The target is a putative TetR-family transcriptional regulator from Micromonosporaceae.

Target sequence: MAPEERRAALIAATIPLLHEHGLDVSTRQIAHAAGVAEGTIFGVFESKSQLVVCSVIKALDPQYTLDALAAIDPATDLRDRVARTAELIHARFTEHAHLMSAARKLILSPPEPGTGKPAGHDQDAHQRMMSSRQKLHAAVAEIFVPDAARLRVSPDRAARILLLHCGADAFGPFGEPGTFHGEDLAALLLDGILTSDDTRTILTGDSPASSDTHTHTDTHTHNTETDRGDQTPC

Starting nanobody, numbered sequentially along the chain: EVQLLESGGGEVQPGGSLRLSCAASGFTVSDYNMHWYRQAPGKQREWVSTITPDGETKYAESVKGRFTISRDNAKNTLYLQMSSLRAEDTAVYYCARTDPEKGSIDVWGQGTLVTVKP

Every structure and every verdict on binding here comes from computation, with no experimental measurement behind it.

## Round 1: S104I

With S104I in the binder's CDR3, the modelled interface improves, and this becomes the working design. Serine and isoleucine both rest against target A71, but the larger hydrocarbon side chain probably covers the alanine better. Binder G103 also gains a backbone-to-backbone hydrogen bond with target D73, so part of the benefit may come from how the loop settles.

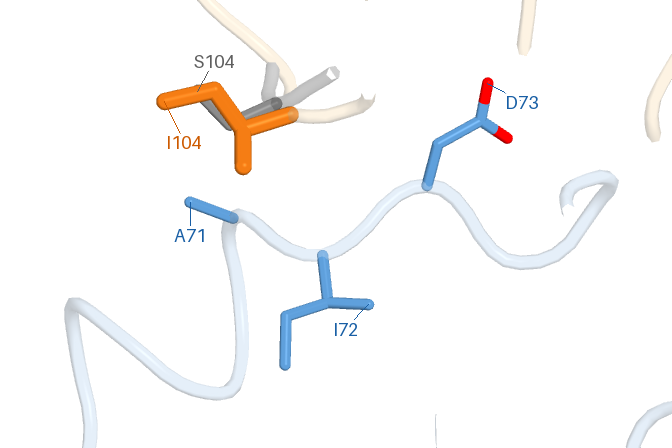
S104I near target A71, I72 and D73, with the old side chain gray, the new one orange and target residues blue. In every panel, a dashed line is a polar contact in that particular model; the discussion ignores those that don't recur across predictions.

## Round 2: N33Y

The CDR1 replacement N33Y scores far below the working design. The asparagine hydrogen-bonds to target D73, whereas the tyrosine variant cannot be placed reliably. A bulky ring is probably a poor substitute for a short amide here.

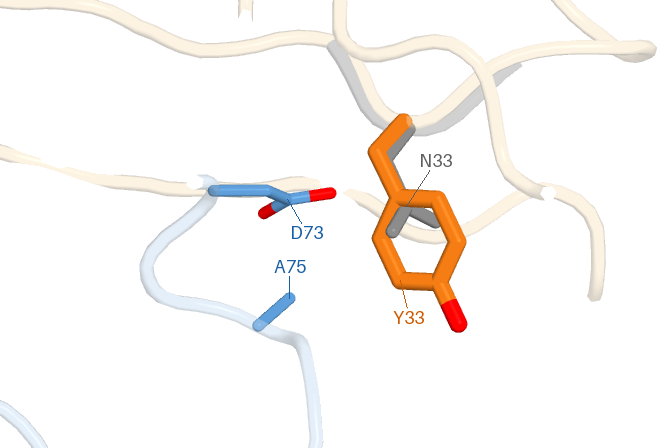
N33Y laid onto the earlier design's pose, with target D73 and A75.

## Round 3: N33K

For N33K, the predicted effect is strongly negative. Lysine looks like a natural partner for target D73, yet the model finds no dependable binding arrangement. The asparagine's reach and hydrogen-bond geometry seem to matter more than an opposite charge.

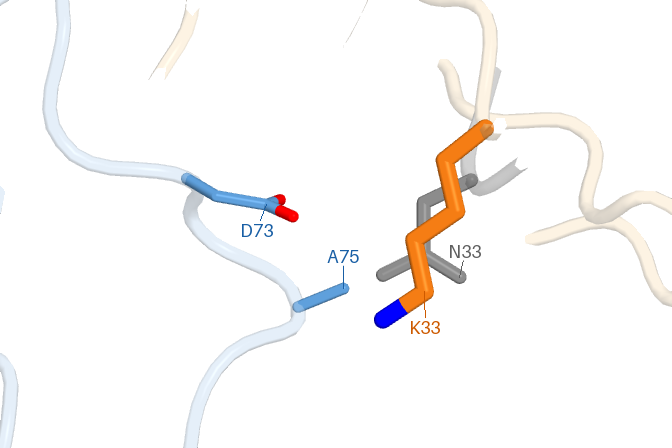
N33K beside target D73 and A75.

## Round 4: T98V

With T98V in CDR3, the modelled interface deteriorates sharply. Threonine both touches target D73 and hydrogen-bonds to it. Valine has nearly the same shape, with a methyl in place of the hydroxyl, so the missing hydrogen bond is the likely cause, although the variant's placement is too uncertain to show this.

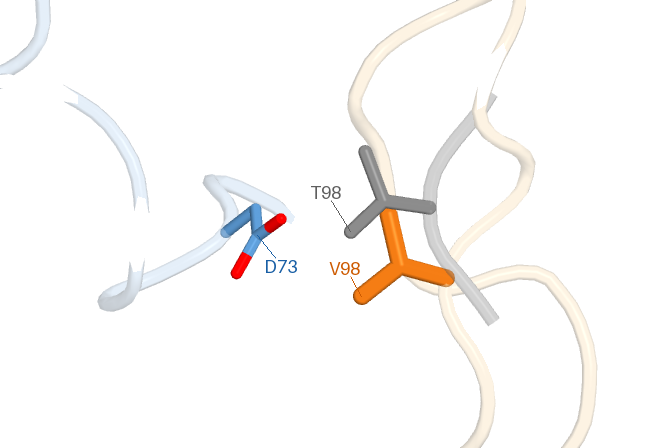
T98V with target D73.

## Round 5: T98Y

T98Y scores far below the working design and yields no trustworthy complex. Tyrosine has a hydroxyl, but carries it at the far end of a rigid ring, presumably too far out to reproduce threonine's bond to target D73.

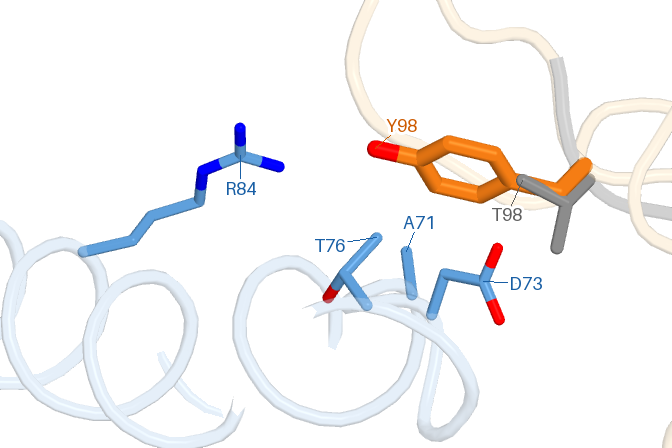
T98Y among target A71, D73, T76 and R84.

## Round 6: I104W

The predicted effect of I104W is negative, so the binder keeps I104. Isoleucine sits against target A71, while the tryptophan variant's position is uncertain. The indole may be too large for this spot.

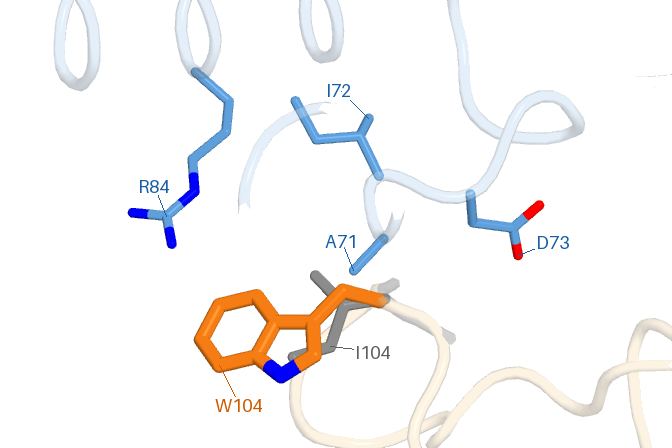
I104W with target A71, I72, D73 and R84.

## Round 7: T98R

When T98R is tried, the modelled interface deteriorates badly. Arginine could in principle replace threonine's hydrogen bond with a salt bridge to target D73, but no reliable pose emerges. A long cationic side chain probably cannot fit where a short polar one meets the aspartate.

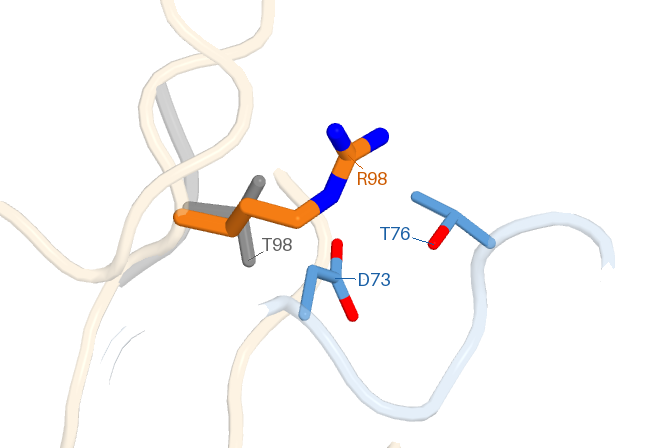
T98R laid onto the earlier design's pose, with target D73 and T76.

## Round 8: I104L

I104L scores above the working design and is carried forward. Isoleucine contacts only target A71, while leucine also reaches target I72 and R84. The two side chains are isomers, which points to shape: branching one carbon farther from the backbone seems to spread leucine better across this patch.

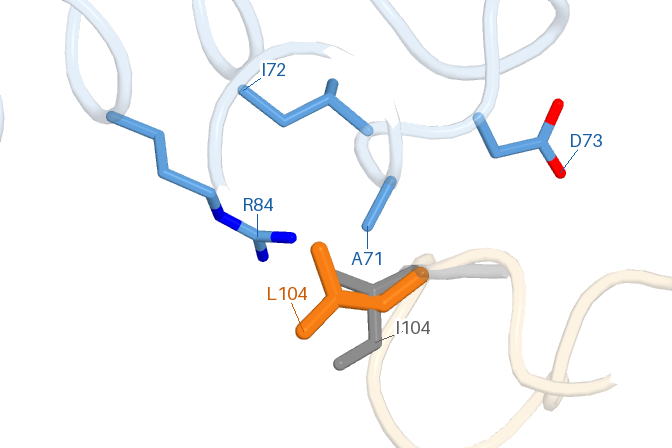
I104L alongside target A71, I72, D73 and R84.

## Round 9: G103K

G103K, also in CDR3, has a positive predicted effect and joins the working design. The backbone hydrogen bond to target D73 survives, and the new side chain lies against target T76. No salt bridge appears, so the gain plausibly comes from surface contact that glycine cannot offer.

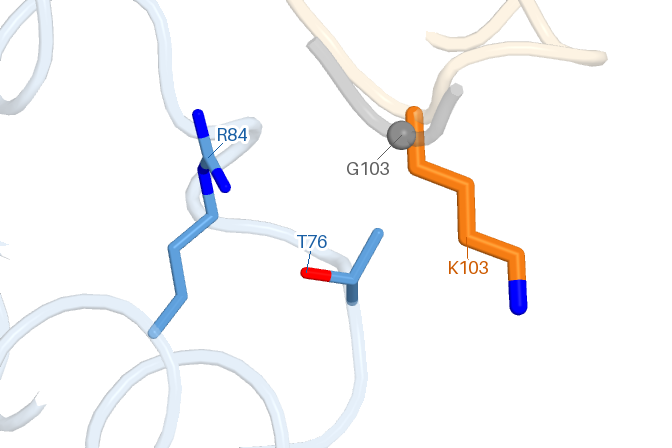
G103K near target T76 and R84.

## Round 10: T98I

With T98I, the design scores far below the working design. The model cannot settle on a pose, but the chemistry resembles the valine case: isoleucine keeps threonine's branching while removing the hydroxyl that bonds to target D73.

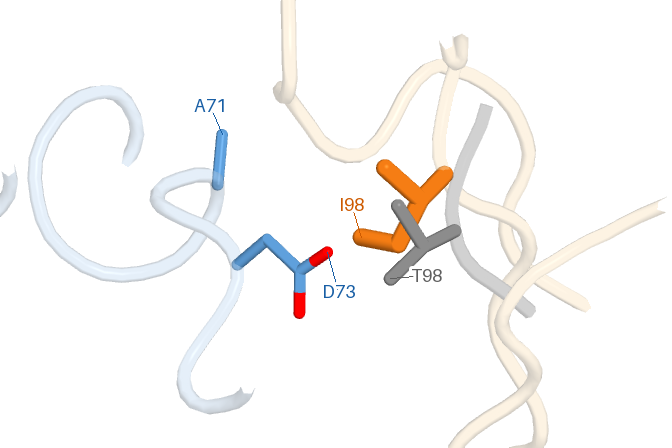
T98I beside target A71 and D73.

## Round 11: L104E

The predicted effect of L104E is roughly neutral, and leucine stays. In the current working design, leucine touches target A71 and I72. Glutamate keeps the first contact, gives up the second and forms a salt bridge with target R84. The ion pair may just offset the lost packing, so this position need not be strictly hydrophobic.

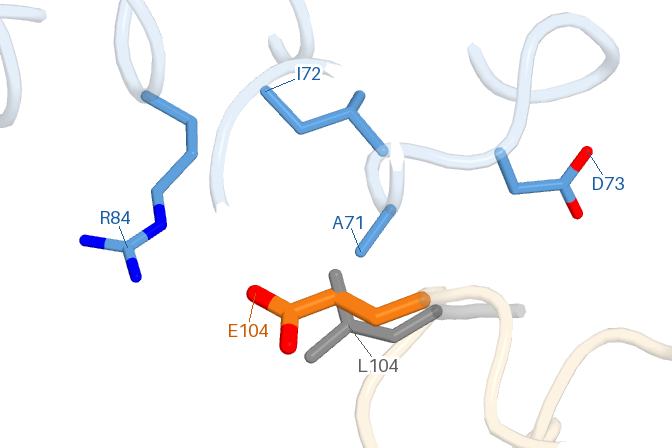
L104E with target A71, I72, D73 and R84.

## Round 12: K58F

After the CDR2 replacement K58F, the modelled interface deteriorates severely. The lysine only grazes target A75 and D147, and the variant has no dependable pose, so the contacts do not explain so large a drop. Losing a positive charge near target D147 is one possibility.

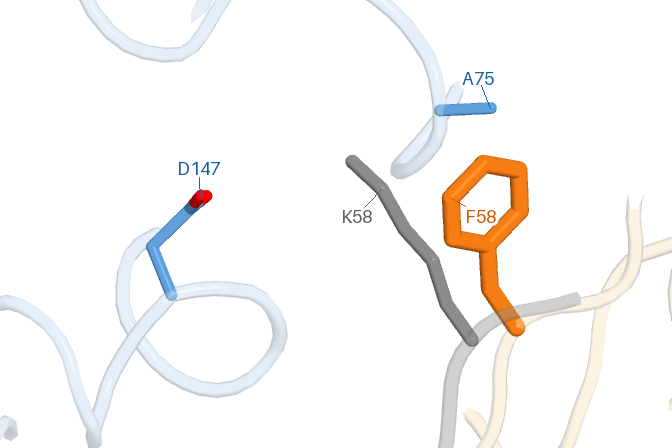
K58F near target A75 and D147.

## Round 13: L104Y

L104Y scores below the working design. Tyrosine touches target A71 and I72 just as leucine does, so no lost partner accounts for the result. Together with tryptophan, it suggests that large aromatic rings fit this patch less well.

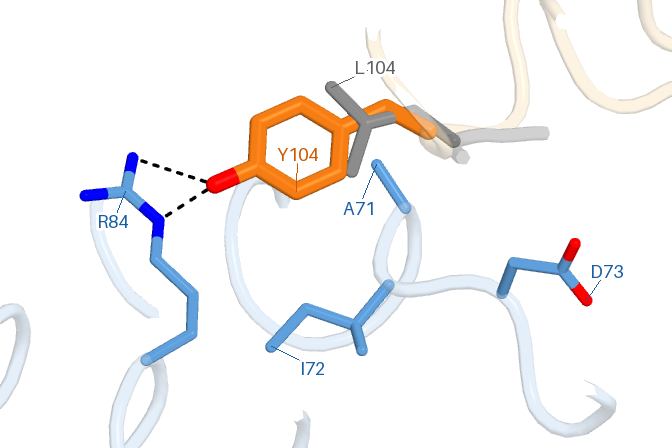
L104Y among target A71, I72, D73 and R84.

## Round 14: N33D

N33D has a negative predicted effect, so asparagine remains. Aspartate still touches target D73, but the hydrogen bond gives way to two negative charges close together, which probably repel. Its similar size may be why the penalty is milder than for tyrosine or lysine.

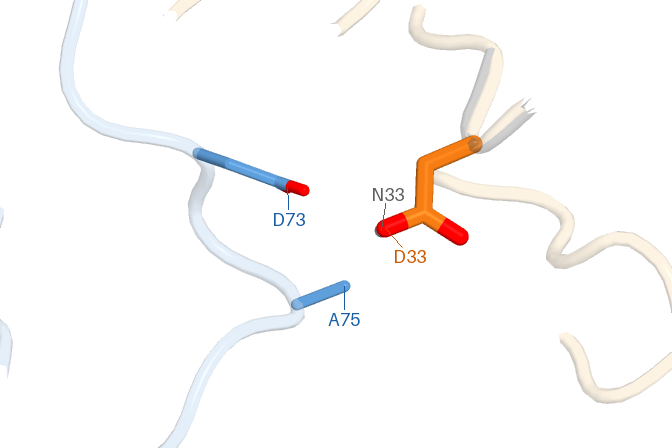
N33D with target D73 and A75, the old binder laid onto the new pose.

## Round 15: N33K

N33K, now in a binder carrying K103 and L104, again scores far below the working design. As before, exchanging the amide that bonds to target D73 leaves the complex poorly defined. The CDR3 changes do not appear to make lysine any more acceptable here.

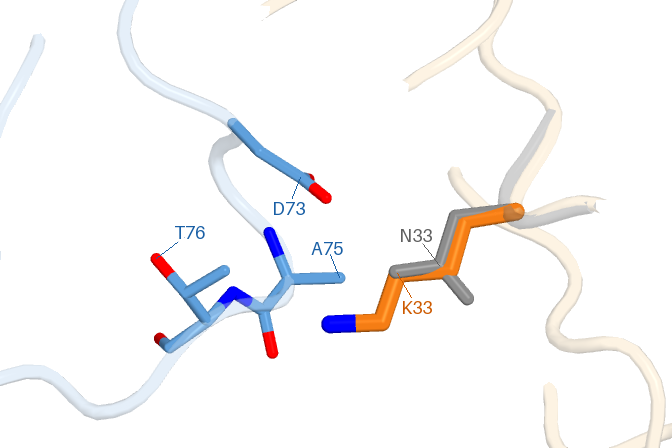
N33K laid onto the earlier design's pose, with target D73, A75 and T76.

## Round 16: T98S

With T98S, the modelled interface improves, and serine is kept. It preserves both the contact and the hydrogen bond with target D73. Elsewhere, binder N33 now touches target A75, and binder K58 forms a salt bridge with target D147. Dropping threonine's methyl may let the surrounding surfaces seat more closely.

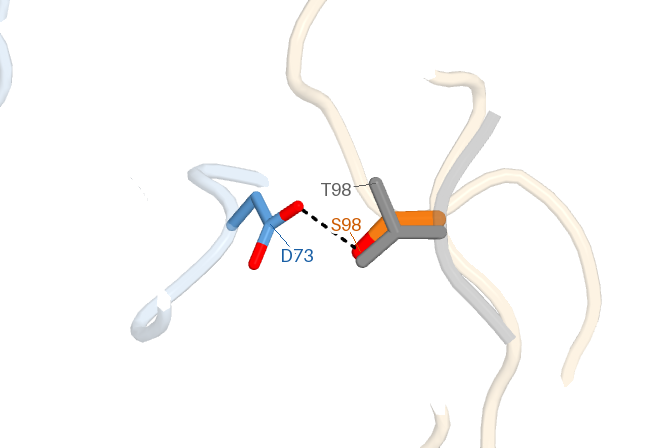
T98S beside target D73.

## Round 17: S98N

For S98N, the predicted effect is negative, and serine stays. Asparagine still touches and hydrogen-bonds to target D73, and binder I105 even gains contact with that residue, so the contacts alone do not explain the loss. The larger amide may bond with less favorable geometry than a small hydroxyl.

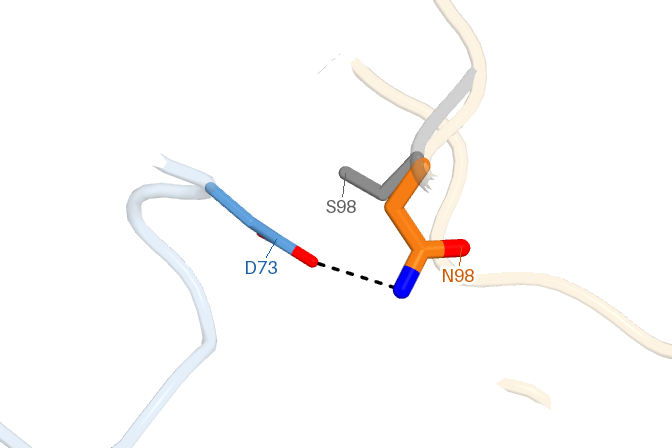
S98N beside target D73.

## What the predictions favor

The best design is the one from round 16, which differs from the start by T98S, G103K and S104L. It scores far above the starting nanobody, and its interface is predicted with moderate confidence.

Final sequence: EVQLLESGGGEVQPGGSLRLSCAASGFTVSDYNMHWYRQAPGKQREWVSTITPDGETKYAESVKGRFTISRDNAKNTLYLQMSSLRAEDTAVYYCARSDPEKKLIDVWGQGTLVTVKP

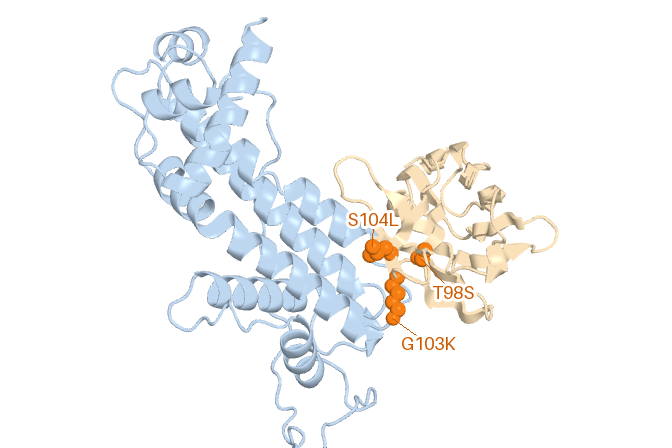
The whole final complex, with the target pale blue, the binder pale orange and side chains that differ from the start as orange spheres.

The modelled interface centers on target D73 and its loop. Binder N33, H35 and S98 all hydrogen-bond to this aspartate, while the backbones of binder K103 and I105 pair with those of target D73 and A71, respectively. Binder W47 covers target P74, V145 and P146, though neither it nor binder H35 is varied here.

Around target D73, the predictions favor short, neutral hydrogen-bond donors: asparagine at binder position 33, and serine ahead of threonine at 98. At binder position 104 they favor a medium-sized side chain, either leucine for packing or glutamate for pairing with target R84. Lysine is preferred to glycine at binder position 103, beside target T76, and is worth keeping at 58, opposite target D147.

On the binder, the predictions argue against charged or bulky residues at 33 and 98, losing the small hydroxyl side chain at 98, and aromatic replacements at 58 or 104.